A nanobody against a DUF3386 family protein, step by step

The target is a DUF3386 family protein from an Alphaproteobacteria bacterium, and the chain used here may be just one domain of it. The site is a face of beta strands, bordered by loops and a stretch of helix.

Target sequence: MRASNLALIVGTALAITTAPAEAAWKSYISKTFGFSYEAPGEVKIETGASRGQIAGPQETISYVSTEDNIRYTVTVINFAQAQAESATILGETHFMYQEGKRVLMDTFARVEPGKDSVHGRKVTVDIPNNGGRSTAAFYFNKGYLIQLEATVLPANGDYQSPDPGRFIDSIAFSPARAGEGATELKLPE

The binder is a 123-residue nanobody. Residues are numbered sequentially along each chain, not by an antibody scheme.

Starting design: QVQLQESGGGLVQAGDSLRLSCAASGRTSSIKAMGWFRQAPGKEREFVAASGLDELYADSVKGRFTISRNNAKNTVYLQMNSLKPEDTAVYYCVAAESYTSFFHGYNGGYAYWGQGTQVTVSS

In silico complex, binder last:
């Protein structure tokens, strides 16, 4: 009936004691915006404004970290007061992201398979001016556009790294999935 | 709305140092990141260094180049030490309203480019 506590103890102890020479992947949670994700490196916060035409400029909050020549960004854009449909906002976001770039992959995406899935898009592009290779995902949930982007930076970036995919696929819209030990993302100011 | 003026380029010998400067004017309050790209003859433009939330360097310049900012003057500097002939390029200053727009100008604001300054390193 029961797996031995011995196996559980060994597995967890080894994971906790990982050497400091490797960047640890951390779990982050936003209770305010209703999502969680994993990324390596220290997260820093940047604010700004979006440039979409349909709803006009909206305030943005970006959570940014960098490790091993990959930049990880999660951007939250509040469209709750906009008069536009979520599908229209997603379509504009998808179009603007890939405009002027070479598209390597473009697919529909979803989180939490099933009837209550959060739906979106995934895109992989090569960025002009030797600007790297970027994989992004865009989701609309509860009035927020949530954008994830992992950019393998130019000059010795590893385009074969599995880390962009790990980051993109870590998104969850049920914060209970983050588990204990997740770091609460701070709001600006 | 933002104008960038580079200076400090020139002709030097391998092993020498140069310091590039780039001053931003106009609507500078929205700038979150400043940095440098370069383009060598016959090559595509490539990232060199950026200063914003953190400082990033291309692997080819780490340990030799140092980026710094004077926010009061809206100016970014690139100290280039131990120069090699491979560093010969036009160096472009870039200022951006986000890290995202610094690299590819999407939905996080605009990026602005200077006219470039030539750096030539002779062997």
């Amino acid at each position: 009936m029961r797996a031995s506590n011995l196996a559980l103890i060994v597995g967890t102890a080894l994971a906790i004691t990982t050497a400091p020479a490797e960047a640890a992947w951390k779990s982050y949670i936003s209770k305010t915006f209703g999502f969680s994700y994993e990324a390596p490196g220290e997260v820093k916060i940047e604010t700004g404004a979006s440039r979409g035409q349909i709803a006009g400029p909206q305030e943005t909050i970006s959570y940014v970290s960098t490790e091993d020549n990959i930049r990880y960004t999660v951007t939250v854009i509040n469209f709750a007061q906009a008069q536009a449909e979520s599908a229209t906002i997603l379509g504009e976001t998808h179009f603007m992201y890939q405009e002027g770039k070479r598209v390597l992959m473009d697919t529909f995406a979803r989180v939490e398979p099933g009837k209550d899935s959060v739906h979106g898009r995934k895109v992989t592009v090569d960025i002009p001016n030797n600007g790297g290779r970027s994989t992004a995902a865009f989701y609309f949930n509860k009035g927020y556009l949530i954008q994830l982007e992992a950019t393998v930076l130019p000059a010795n970036g590893d385009y074969q790294s599995p880390d962009p995919g790990r980051f993109i696929d870590s998104i969850a819209f049920s914060p209970a999935r983050a588990g204990e030990g997740a770091t609460e993302l701070k709001l600006p100011e | 709305q933002v104008q960038l003026q580079e200076s400090g380029g020139g002709l030097v010998q391998a092993g020498d140092s140069l310091r590039l400067s780039c001053a931003a004017s106009g609507r500078t309050s929205s700038i979150k990141a400043m940095g440098w790209f370069r383009q060598a003859p016959g090559k595509e433009r490539e990232f060199v260094a950026a200063s914003g939330l953190d400082e990033l360097y291309a692997d080819s310049v780490k340990g030799r180049f140092t980026i710094s900012r004077n926010n009061a003057k809206n100016t970014v500097y690139l100290q280039m030490n131990s120069l090699k002939p491979e560093d010969t390029a036009v160096y472009y200053c870039v200022a951006a309203e986000s890290y995202t727009s610094f690299f590819h100008g999407y939905n996080g604001g605009y990026a602005y480019w200077g006219q470039g300054t030539q750096v030539t390193v002779s062997s």

Every structure and outcome here comes from a computer model's picture of the interface, and none from an experiment.

At the start, the binder's CDR2 sets L53 against target K44, I45, E46 and V64, while its D54 forms a salt bridge with target R71. In CDR3, E97 pairs with target R51, Y99 makes a backbone hydrogen bond to target E46, and H104 lies against target Y97, K101 and I127. Framework residues R45 and F47 reach the target's loops. Each step mutates the template, meaning the best design so far, and is compared with it. Mutated positions always belong to the binder.

The first step, S98→D in CDR3, is predicted to destabilize the complex. The serine only grazes target E46, and with aspartate the model cannot place the binder reliably. Repulsion between neighboring carboxylates is a likely cause. The starting design remains the template.

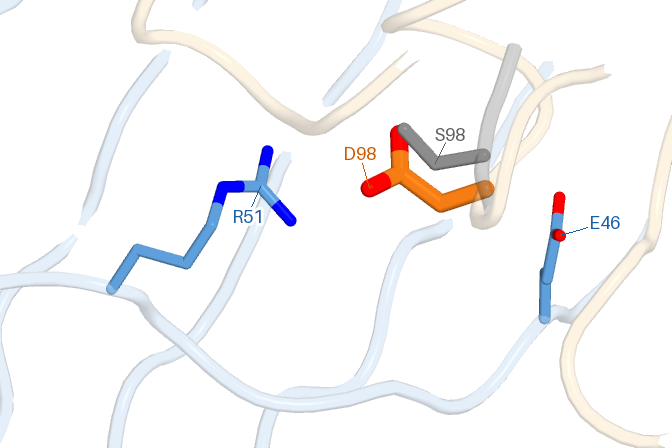
S98→D near target E46 and R51, with the old side chain in gray, the new one in orange and target residues in blue. Throughout, dashed lines are the polar contacts of just the one model drawn; the text goes by what most predictions agree on, which may be fewer bonds.

S98→R gives a better predicted binder. Arginine lies along target E46 and G48 and hydrogen-bonds to target T60, while binder T100 gains hydrogen bonds to E46. A long, positive side chain plausibly suits this acidic spot, although no salt bridge appears. R98 enters the template.

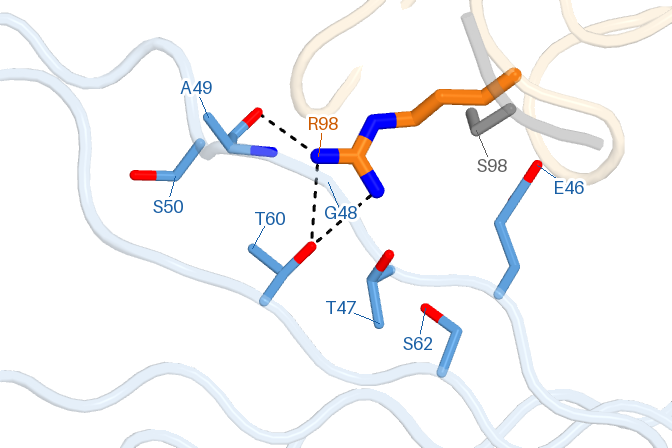
S98→R with target E46, G48 and T60.

Y106→V, also in CDR3, leaves the score essentially level. The tyrosine rests on Y97 in the target's helix, whereas the smaller valine makes no lasting contact. That packing seems dispensable in this template, which stays unchanged.

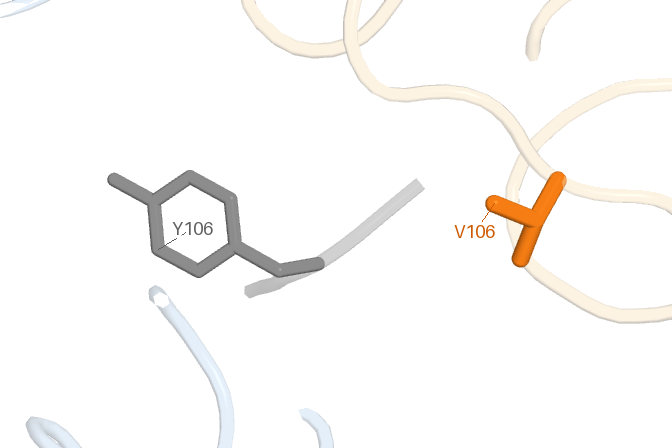
Y106→V, with the old binder laid onto the new pose and no target residue near enough to draw.

Y106→R is predicted to destabilize the complex severely. The contact with target Y97 gives way to an uncertain binding pose. Since valine is tolerated, losing the ring is unlikely to be the whole reason, and a long, charged group may fit poorly near the helix and target K101. The template keeps Y106.

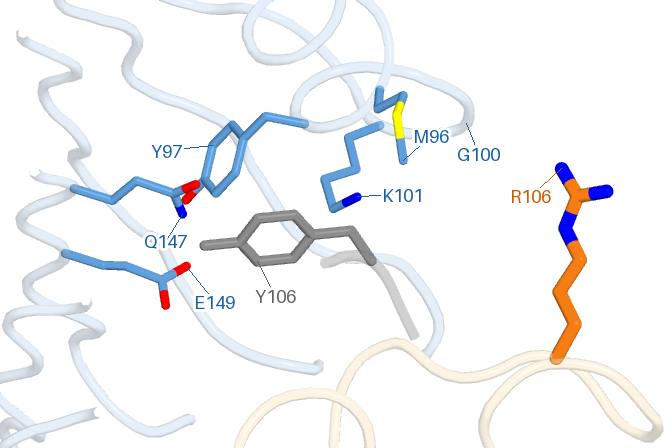
Y106→R laid onto the earlier pose, near target M96, Y97, K101 and E149.

The combination R98→H/T100→R/G108→D is far inferior by the score. In the template, R98 reaches target E46, G48 and T60, and G108 brushes target A49 to R51. T100 hydrogen-bonds to target E46 and R71 and sits against V64 and T73. The variant has no dependable pose. Arginine could crowd the space threonine occupies, but no one mutation can be blamed, and all are dropped.

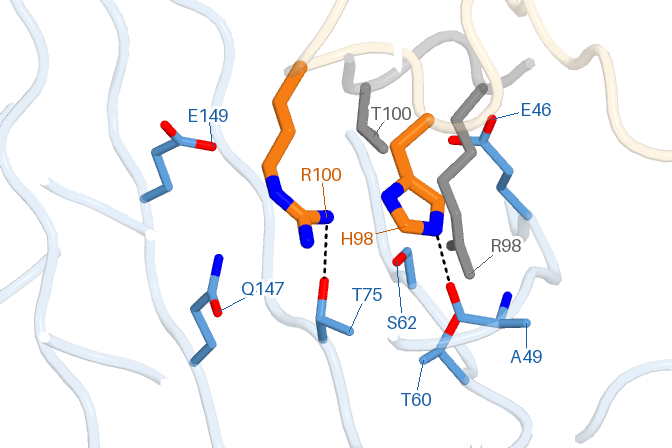
R98→H and T100→R with target E46, T60, T75 and E149.

R98→T on its own makes a much poorer predicted binder. Arginine's contacts with target E46, G48 and T60 go, and the model no longer settles on a pose. Short length cannot explain everything, because serine supports a pose here, so threonine's branching may be awkward. R98 stays.

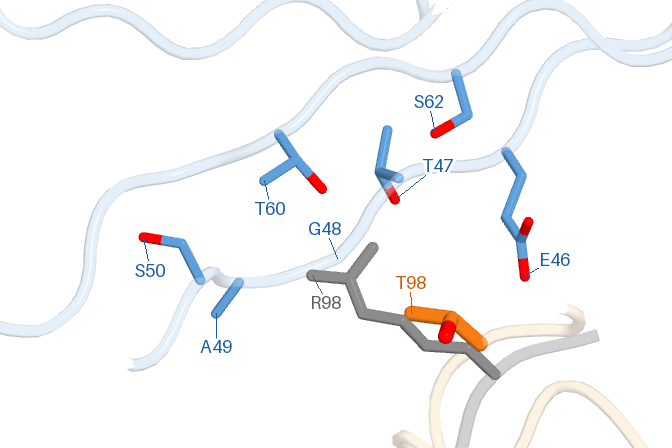
R98→T with target E46, G48 and T60.

With L56→R in CDR2, the complex is predicted to be far less stable. The leucine, which begins on target T66, lies against target L153 in the current template, and arginine leaves the pose unresolved. It probably spoils a hydrophobic contact while bringing positive charge near target R71. Leucine is retained.

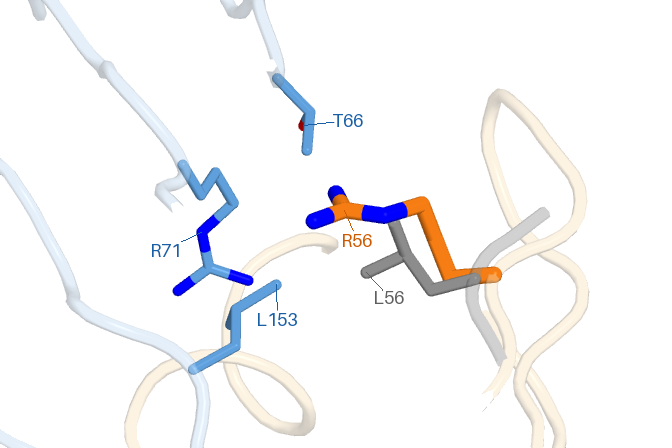
L56→R laid onto the earlier pose, near target T66, R71 and L153.

A58→Y scores about the same as the template. Alanine just reaches target A155, while tyrosine settles onto both P154 and A155. Extra contact at this loop brings no evident gain, and the mutation is not carried forward.

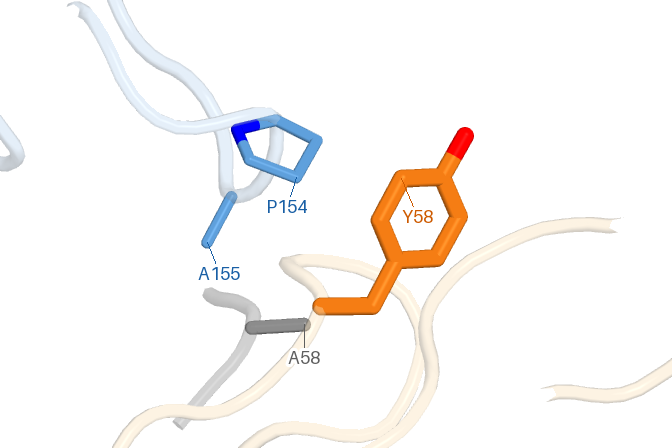
A58→Y with target P154 and A155.

Y99→I in CDR3 is markedly inferior by the score. Tyrosine makes backbone hydrogen bonds to target E46 and R71 and leans on R71, but isoleucine yields no trustworthy pose. A branched aliphatic group may be a poor substitute for a flat ring in holding this segment against the strands. The template is unchanged.

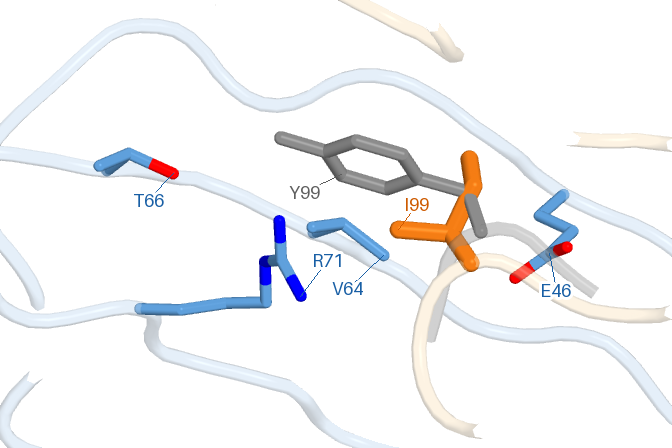
Y99→I with target E46, V64, T66 and R71.

Y99→W is predicted to stabilize the complex. Tryptophan keeps the backbone hydrogen bonds to target E46 and R71, though the packing on R71 is no longer seen. The contacts do not explain the gain, but the variants together suggest a preference for an aromatic residue. W99 joins the template.

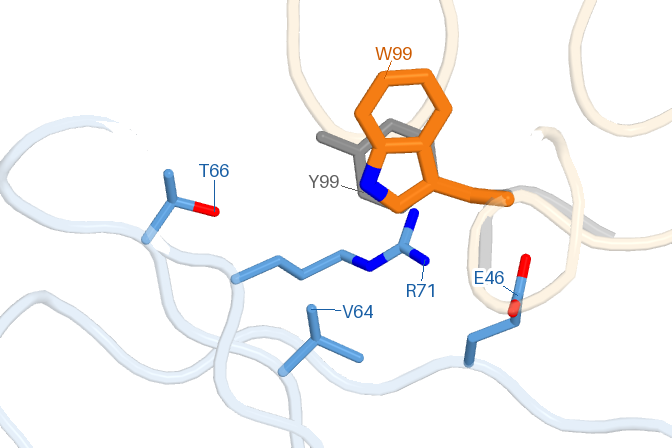
Y99→W with target E46, V64, T66 and R71.

D54→L/F103→H/Y110→T produces a far poorer predicted binder. In the template, D54 now forms a salt bridge with target K44 and a hydrogen bond to T66. F103 covers target L153 and P154, and Y110 both packs against and hydrogen-bonds to target R51. With all three replaced, the binder's placement becomes uncertain. Any of these losses could matter, and none of the mutations is kept.

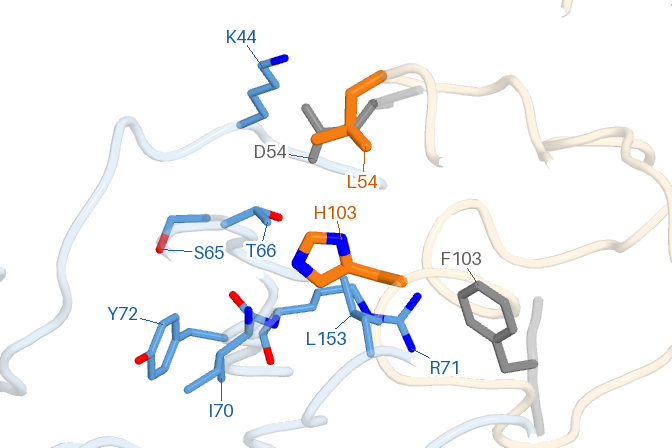
D54→L and F103→H laid onto the earlier pose, near target K44, T66, R71 and L153.

D59→E/R98→S/G105→W is superior by the score. Glutamate stays against target N156 but loses aspartate's hydrogen bond. Serine only skims target E46, giving up arginine's packing on E46 and G48 and its hydrogen bond, by now to the T47 backbone. Tryptophan lightly touches target M96 and K101, where glycine has no stable contact. Elsewhere, binder K32 and N107 gain hydrogen bonds to the backbones of target T47 and R51, respectively. The credit cannot be divided, but arginine at 98 is evidently not essential. All three mutations pass into the template.

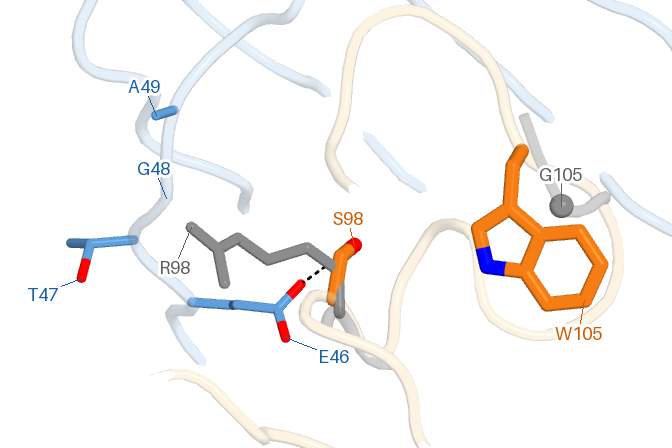
R98→S and G105→W, with target E46, T47, G48 and A49.

F103→T is predicted to destabilize the complex. Threonine trades the ring's packing on target L153 and P154 for a hydrogen bond to R71 and contact with I127. Its neighbors shift too: binder F102 takes up target R71 and L153, binder Y106 moves from target Y97 to N129, and binder N107 loses its bond to R51. The new contacts apparently fail to repay the loss of a ring on a hydrophobic patch, so F103 remains.

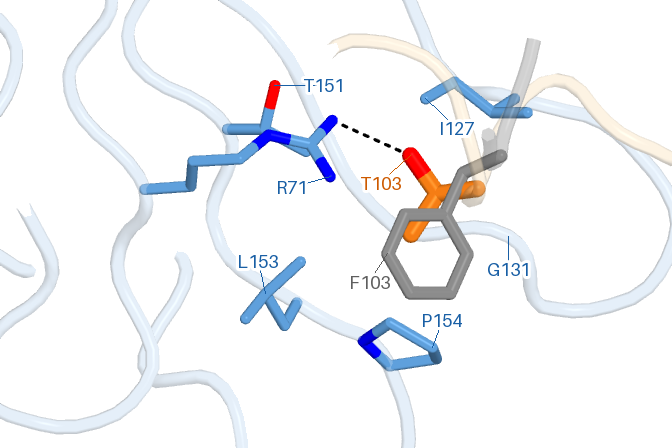
F103→T with target R71, I127, L153 and P154.

K32→H in CDR1 is a poorer predicted binder. Lysine hydrogen-bonds to the backbone of target T47, whereas histidine only grazes E46, and the bond from binder N107 to target R51 also disappears. Histidine probably lacks the reach and flexibility to replace lysine. The template keeps K32.

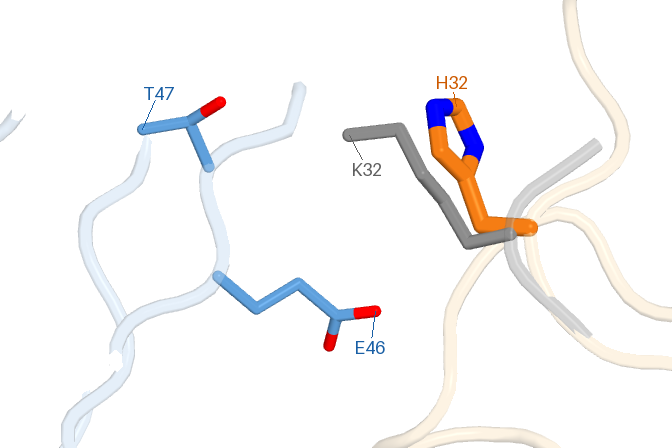
K32→H with target E46 and T47.

T100→V in CDR3 comes out superior by the score. Valine preserves the backbone hydrogen bond to target R71 and the packing on T73. Farther along the loop, binder H104 gains a hydrogen bond to target K101, W105 packs on target Y97, and Y106 packs on target T73. Swapping a hydroxyl for a methyl keeps the shape while making it nonpolar, which may help the loop seat against the strands and helix. V100 is carried forward.

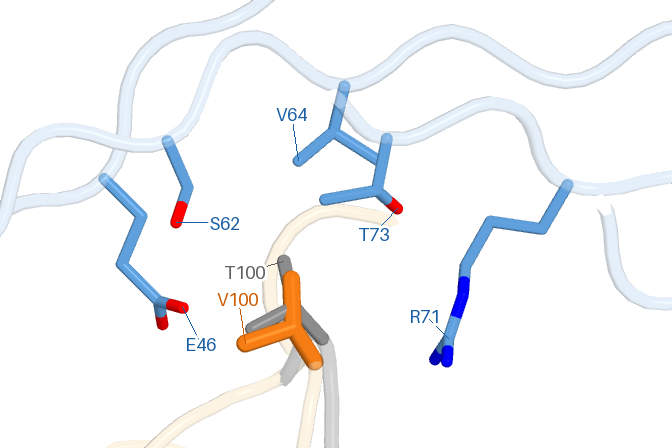
T100→V with target E46, V64, R71 and T73.

This template is the best design overall. It differs from the start by D59→E/Y99→W/T100→V/G105→W, with position 98 back at serine. It is a far better predicted binder than the starting design, and the model is confident in its interface.

Final design: QVQLQESGGGLVQAGDSLRLSCAASGRTSSIKAMGWFRQAPGKEREFVAASGLDELYAESVKGRFTISRNNAKNTVYLQMNSLKPEDTAVYYCVAAESWVSFFHWYNGGYAYWGQGTQVTVSS

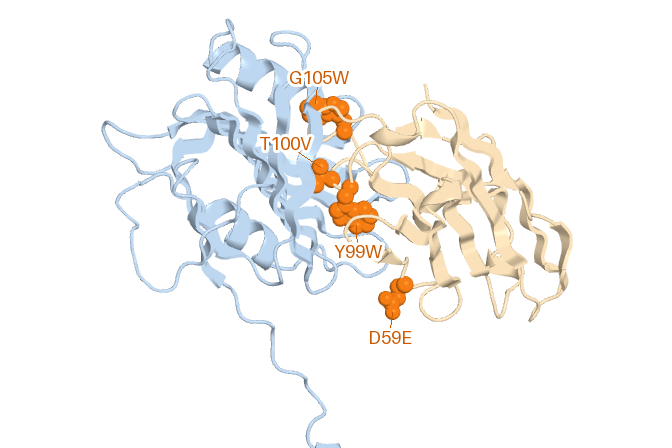
The whole final complex, with the target in pale blue, the binder in pale orange and side chains that differ from the start as orange spheres.

The predictions favor a binder whose CDR3 runs from the target's strands to its helix. At the strands, they favor an aromatic residue at binder position 99, best tryptophan, and a compact nonpolar valine at 100, with backbone hydrogen bonds to target E46 and R71. Binder H104, W105 and Y106 supply rings around target Y97, although H104 is untested and W105 is tested only in combination. The hydrophobic patch at target L153 and P154 suits leucine at binder position 56 and phenylalanine at 103, and the T47 backbone suits lysine at 32. Binder L53 on target K44 and V64, E97 and Y110 on target R51, and framework R45 and F47 on the target's loops persist from start to finish, but none is tested alone.

The predictions argue against aspartate or threonine at binder position 98, where serine or arginine can serve, and against arginine at 56 or 106, isoleucine at 99, threonine at 103 and histidine at 32. Added bulk at 58 offers no predicted benefit, even though it touches more of the target.